Scientist: The surface the binder covers is mostly helical, with aromatic rings and small greasy side chains set among arginines, lysine, glutamates and a histidine. It belongs to the DNA-binding domain of LexA from Paenibacillus, a repressor best known for controlling the bacterial SOS response to DNA damage. The binder is a nanobody, and both chains are numbered straight through from the first residue shown.

Target sequence: MDNKTLTRRQYEVLEFIKAFISKYGYSPTVREISEHMGYSSASTAFSIVEALVKKGCVRKNRGPRTIHVV

Starting binder sequence: QVQLQESGGGLVQAGGSLRLSCAASGSTSGLDSYGWYRQAPGKQRELVAVIFPTFIKYADSVKGRFTISRDNAKNTVYLQMDSLRPEDTAVYYCNARTLGRRAASYWGQGTQVTVSS

Colleague: On the target, that surface is R8, R9, E12, E15, F16, A19, F20, K23, Y24, E32, E35, H36 and M37 in helices, with Y26, G38 and R65 in loops. Every structure and every outcome here is computed; no one has measured an affinity to back them up.

Scientist: The starting design is the first reference, and its model settles on no trustworthy pose, so I can't say what D32, in the binder's CDR1, touches. How would you describe the impact of D32P on binding?

Colleague: Negative, most likely; the variant is predicted to be worse, and the starting design stays the reference. P32 has no reliable pose either, so the contacts can't explain the result.

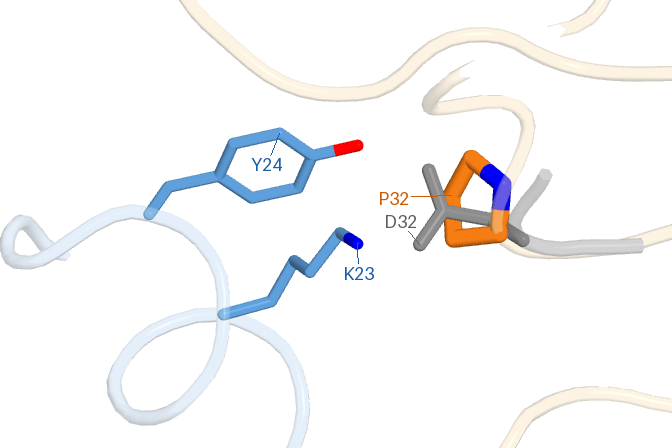
Close-up of D32P, with the old side chain in gray, the new one in orange and the target's K23 and Y24 in blue. Dashes in these pictures mark polar contacts in a single prediction; some don't hold up in repeat predictions, and the text doesn't count them.

Scientist: P53 is in the binder's CDR2, again with no contacts I can read. Is the P53G variant better than the reference, worse, or the same?

Colleague: Better, and by a large margin, in the prediction. P53G is carried forward as the new reference, and its contacts can now be read. G53 itself keeps no lasting contact with the target, so the benefit is probably indirect. Glycine is far more flexible than proline, which may let the loop take a better shape.

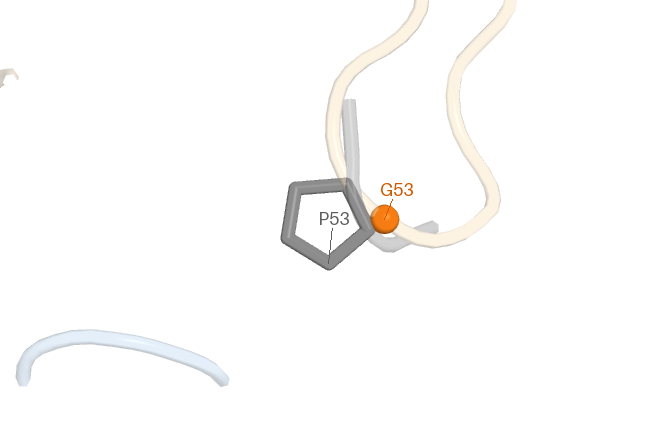
Close-up of P53G, with the old binder laid onto the new pose and no target residue close enough to be drawn.

Scientist: In this reference, the binder's S33, in CDR1, hydrogen-bonds to the target's H36, and G100, in CDR3, uses its backbone to hydrogen-bond to the target's E32. What does S33A+G100N do to the interaction?

Colleague: It is predicted to loosen it a great deal, so the reference stands. Neither new residue has a dependable pose. Alanine has no hydroxyl to bond with H36, which may matter, but this pair can't show which substitution does the damage.

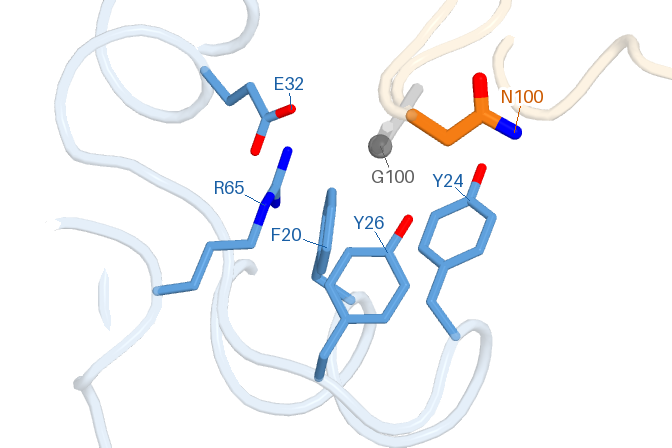
Close-up of G100N, with the target's F20, Y24, Y26, E32 and R65.

Scientist: R101, in the binder's CDR3, makes a backbone hydrogen bond to the target's Y26 and lies against Y26 and R65, though R65 carries the same charge. Does the R101Q variant bind more tightly or more loosely than the reference?

Colleague: More loosely, by prediction, and it is not kept. Q101 retains the backbone hydrogen bond, but its side chain no longer rests on Y26 or R65. Elsewhere on the binder, R97 gains a salt bridge with the target's E35, while F52 and F55 lose H36 and L99 loses F16. The likely cost is the contact that arginine's long side chain provided.

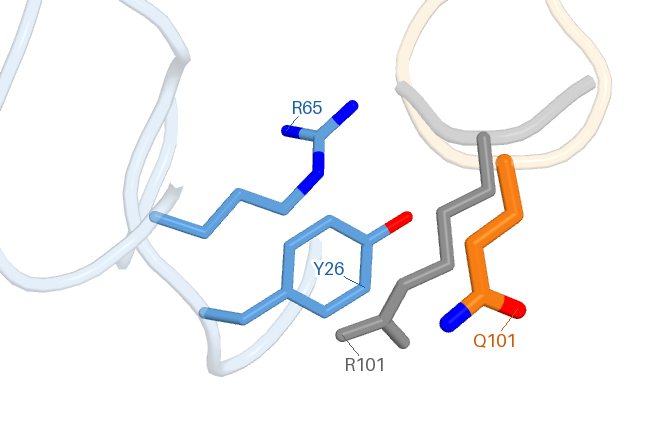
Close-up of R101Q, with the target's Y26 and R65.

Scientist: L99, also in CDR3, sits against the target's F16, F20, Y24 and H36. How would you describe the impact of L99I on binding?

Colleague: Negligible, most likely; the variant is predicted to be about level with the reference, which stays. I99 still rests on F20 and Y24 but leaves F16 and H36. The binder's R97 gains a salt bridge with E35, while R101 loses its backbone bond to Y26. Isoleucine is as greasy as leucine and the same size, which probably explains the tie.

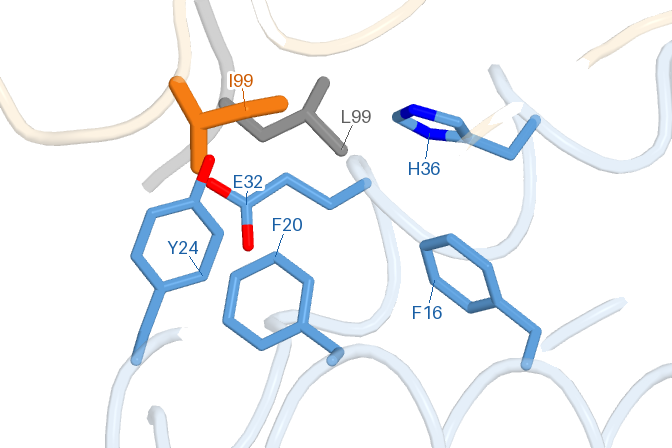
Close-up of L99I, with the target's F16, F20, Y24, E32 and H36.

Scientist: Back to the binder's S33 and its hydrogen bond to the target's H36, this time with G100 left alone. Is the S33A variant better, worse, or the same?

Colleague: Worse, by a large predicted margin, so the reference holds. The model loses its reliable pose. This single substitution is enough for a large loss, and the missing hydroxyl is the likely reason. What G100N added to the earlier pair remains unknown.

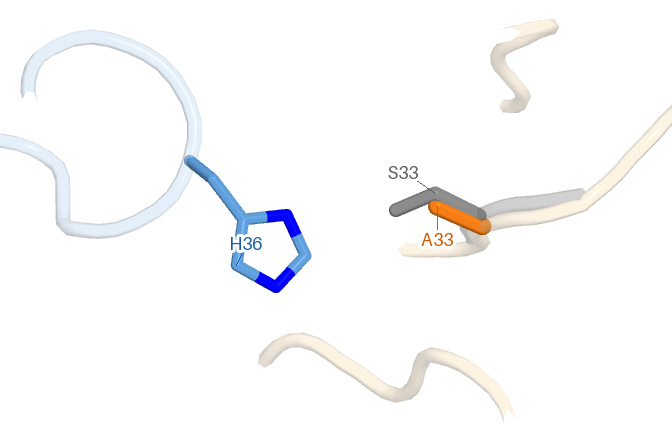
Close-up of S33A, with the target's H36.

Scientist: F55, in the binder's CDR2, spreads over the target's E12, E15, F16, H36 and M37, while L99 covers F16, F20, Y24 and H36. What does F55Q+L99F do to the interaction?

Colleague: The prediction is that it loosens it, and the pair is dropped. Q55 hydrogen-bonds to the backbone of E12 and still touches F16. F99 keeps F16, F20 and Y24 and adds E32. However, S33 loses its bond to H36, F52 its contact there, and R101 its backbone bond to Y26. Those losses may outweigh the gains, but the two substitutions can't be judged separately.

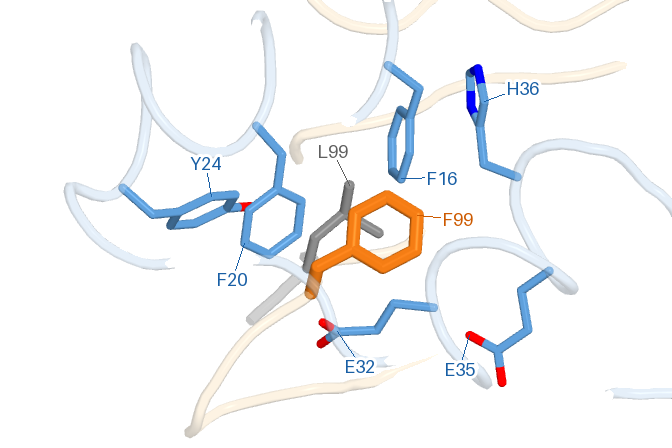
Close-up of L99F, with the target's F16, F20, Y24, E32, E35 and H36.

Scientist: F52, in CDR2, lies against the target's F16, A19, F20, K23, Y24 and H36, while the binder's R97, in CDR3, makes only slight contact with E35 and H36. Does the F52Y+R97K variant bind more tightly or more loosely?

Colleague: Much more loosely, according to the prediction, so the reference is unchanged. No trustworthy pose survives. Tyrosine brings a polar hydroxyl to a largely greasy area, which may hurt, but R97K came along with it and the blame can't be assigned.

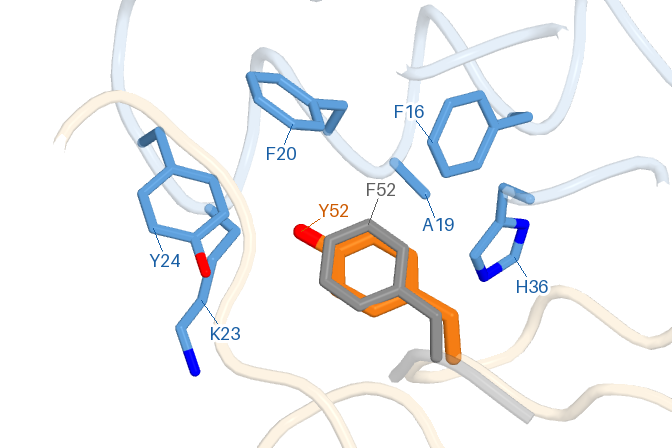
Close-up of F52Y, with the target's F16, A19, F20, K23, Y24 and H36.

Scientist: G100, with its backbone hydrogen bond to the target's E32, comes up again, now on its own. How would you describe the impact of G100L on binding?

Colleague: Negative, most likely; it is predicted to be worse and is set aside. L100 rests on the target's Y24 but gives up the bond to E32. The binder's F52 and F55 also lose H36, and F55 loses E12. A bulky side chain probably crowds a spot that suits glycine.

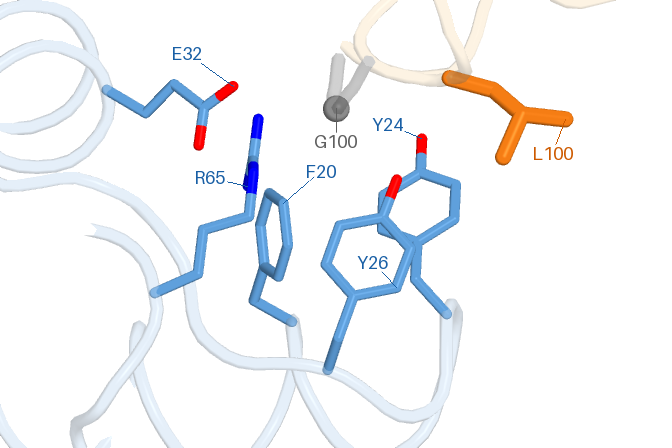
Close-up of G100L, with the target's F20, Y24, Y26, E32 and R65.

Scientist: The binder's R101 still has its backbone bond to the target's Y26 and its side chain against Y26 and R65. Is the R101G variant better, worse, or the same?

Colleague: Worse, and the predicted drop is large, so R101 stays in the reference. G101 merely grazes Y26 and R65, and the backbone bond is gone. Glycine has no side chain to cover Y26, which fits the loss.

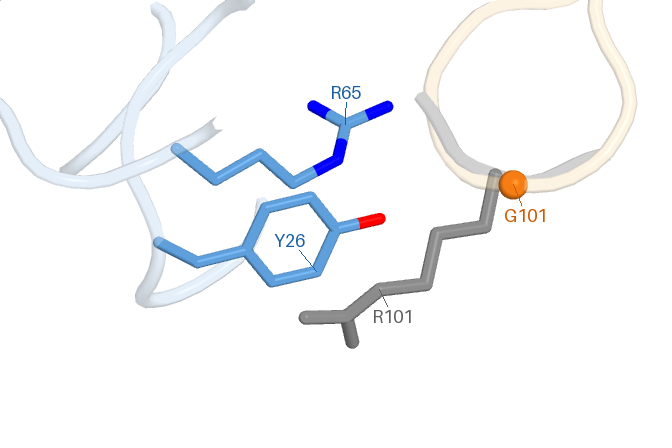
Close-up of R101G, with the target's Y26 and R65.

Scientist: At the same position, glutamate would put a negative charge near the target's R65. What does R101E do to the interaction?

Colleague: It loosens it, in the prediction, and the reference remains. No salt bridge with R65 appears; E101 has only faint contact with Y26 and R65. The binder's F52 and F55 lose H36, and L99 loses F16. As with Q and G, the lost packing on Y26 is the likely cost.

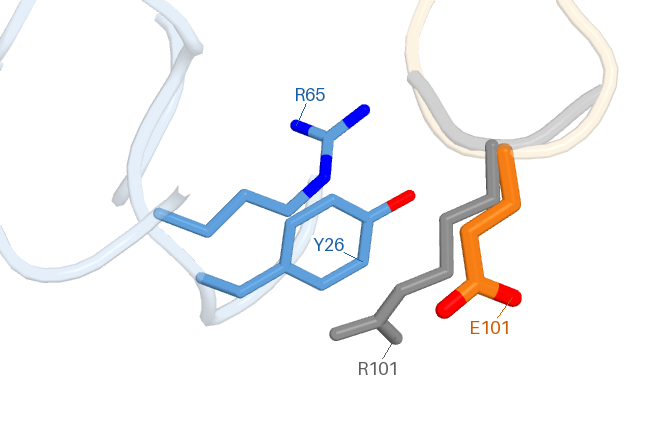
Close-up of R101E, with the target's Y26 and R65.

Scientist: F55 in the binder's CDR2 still covers the target's E12, E15, F16, H36 and M37. Does the F55S variant bind more tightly or more loosely than the reference?

Colleague: More tightly, by prediction, and F55S joins P53G in the new reference. S55 touches F16 and hydrogen-bonds to H36. In exchange, S33 loses its own bond to H36, and F52 and L99 move off that residue. A small polar side chain plausibly suits H36, though the contacts don't fully explain a gain from covering less surface.

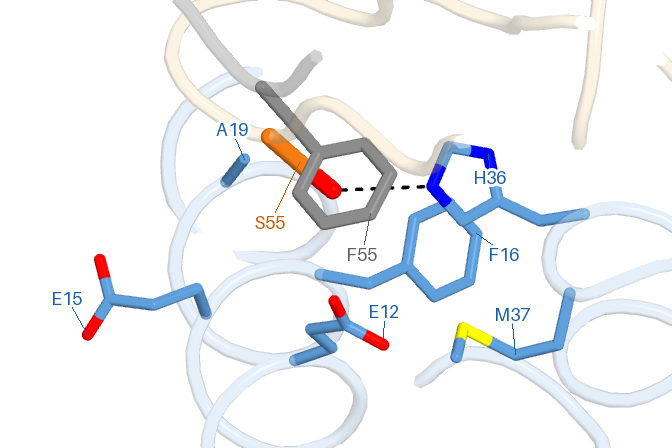
Close-up of F55S, with the target's E12, E15, F16, A19, H36 and M37.

Scientist: In this reference, the binder's F52 packs against the target's F16, A19, F20, K23 and Y24. L99 covers F16, F20 and Y24 and has a backbone hydrogen bond to Y24. How would you describe the impact of F52L+L99Y?

Colleague: Strongly negative, most likely, so the reference is kept. L52 reaches only A19. Y99 touches F20, Y24 and E32 but loses F16 and the backbone bond, and R101 lets go of Y26. Leucine is smaller than phenylalanine and has no ring, which may account for part of the loss; the pair doesn't show how much.

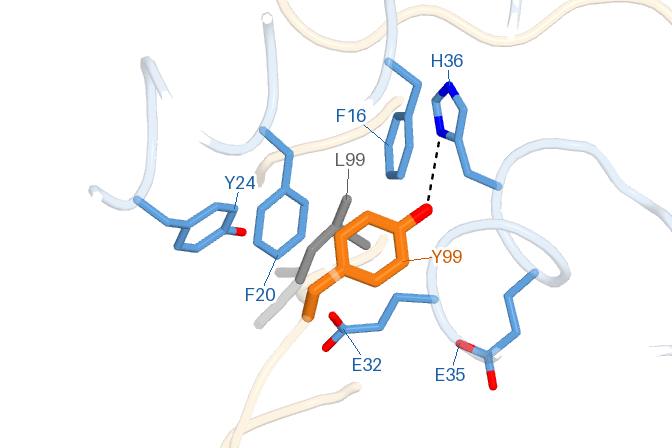
Close-up of L99Y, with the target's F16, F20, Y24, E32, E35 and H36.

Scientist: D32 can now be read: it forms a salt bridge with the target's K23, and it hydrogen-bonds to Y24 and rests on it. Is the D32M variant better, worse, or the same?

Colleague: Worse, with a large predicted loss, and D32 stays. M32 leans on K23 and Y24, but methionine's side chain can replace neither the charge pairing nor the hydrogen bond. That is the probable cause.

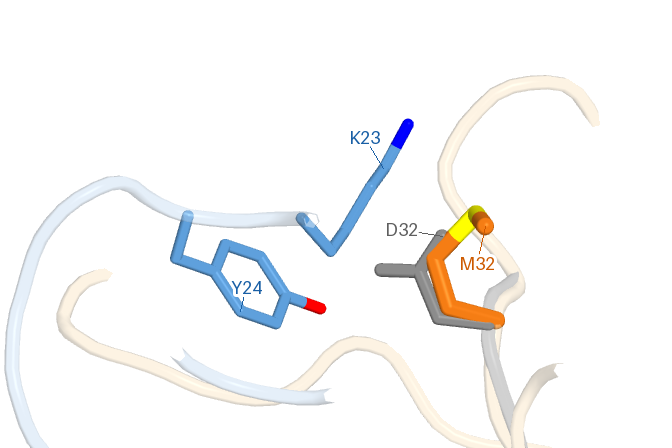
Close-up of D32M, with the target's K23 and Y24.

Scientist: Besides those D32 contacts, the binder's K57, in CDR2, has a salt bridge with the target's E12 and sits against M37. What does D32S+K57N do to the interaction?

Colleague: It is predicted to tighten it, and both substitutions enter the reference. S32 keeps the hydrogen bond to Y24 without the salt bridge to K23. N57 gives up E12, stays against M37, and hydrogen-bonds to R9 and to the backbone of M37. Those new polar contacts may repay the lost charge pairs, but the two substitutions were never separated.

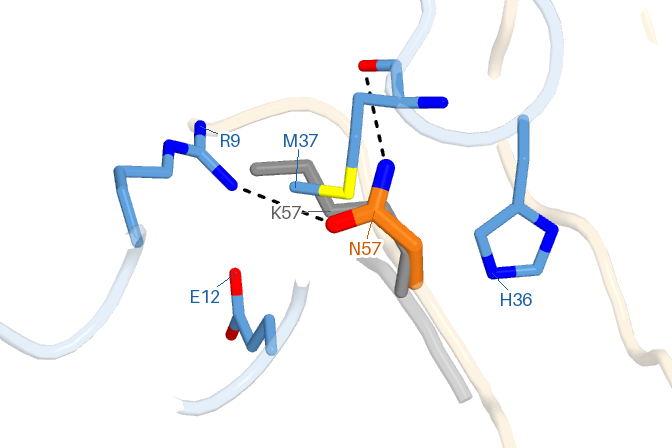
Close-up of K57N, with the target's R9, E12, H36 and M37.

Scientist: G30, in the binder's CDR1, has no lasting contact with the target. Does the G30F variant bind more tightly or more loosely?

Colleague: Neither; it is predicted to bind about as well, and the reference stays as it is. F30 finds no lasting contact either, so the position probably lies off the interface.

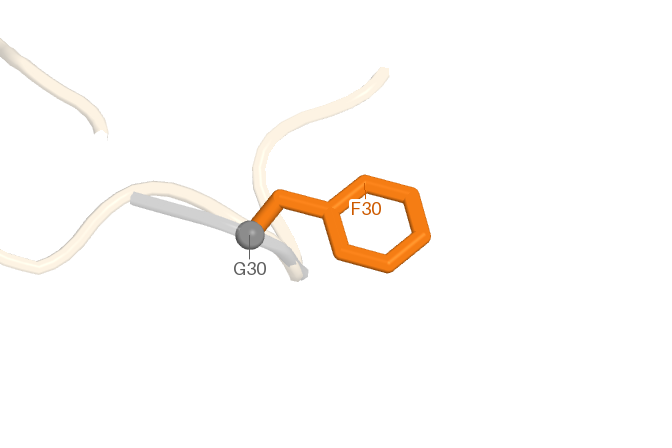
Close-up of G30F, with no target residue close enough to be drawn.

Scientist: Which design is the overall best, then?

Colleague: The reference carrying D32S, P53G, F55S and K57N. It is predicted to be far better than the start, with a confident modelled interface.

Final binder sequence: QVQLQESGGGLVQAGGSLRLSCAASGSTSGLSSYGWYRQAPGKQRELVAVIFGTSINYADSVKGRFTISRDNAKNTVYLQMDSLRPEDTAVYYCNARTLGRRAASYWGQGTQVTVSS

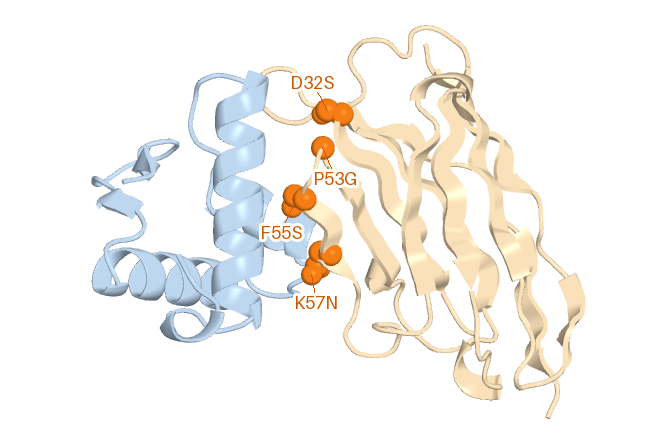
The whole final complex, with the target in pale blue, the binder in pale orange and the side chains that differ from the start as orange spheres.

Scientist: What does this target want from a binder?

Colleague: The predictions favor a greasy center with polar contacts around it. F52 and L99 cover the target's F16, F20 and Y24, and F52 also reaches A19. Isoleucine does about as well at 99. Aromatic replacements there, and any change at 52, appear only in losing pairs, so that advice is tentative.

Around that center, small polar side chains do well: S55 with H36, S32 with Y24, and N57 with R9 and M37, though S32 and N57 were tested only together. Proline and methionine are best avoided at 32. Keep S33 too: S33A alone costs a lot, although that was seen before F55S took over the bond to H36.

In CDR3, keep G100, since leucine there is predicted to hurt, and keep R101 against Y26, since Q, G and E all lose despite the nearby R65. R97 pairs with E35, but its only test was in a pair. Glycine is much preferred to proline at 53, and position 30 seems free to vary. In the framework, L47 meets G38, D60 pairs with R9 and K63 with E12; none of these was varied, so their worth is untested.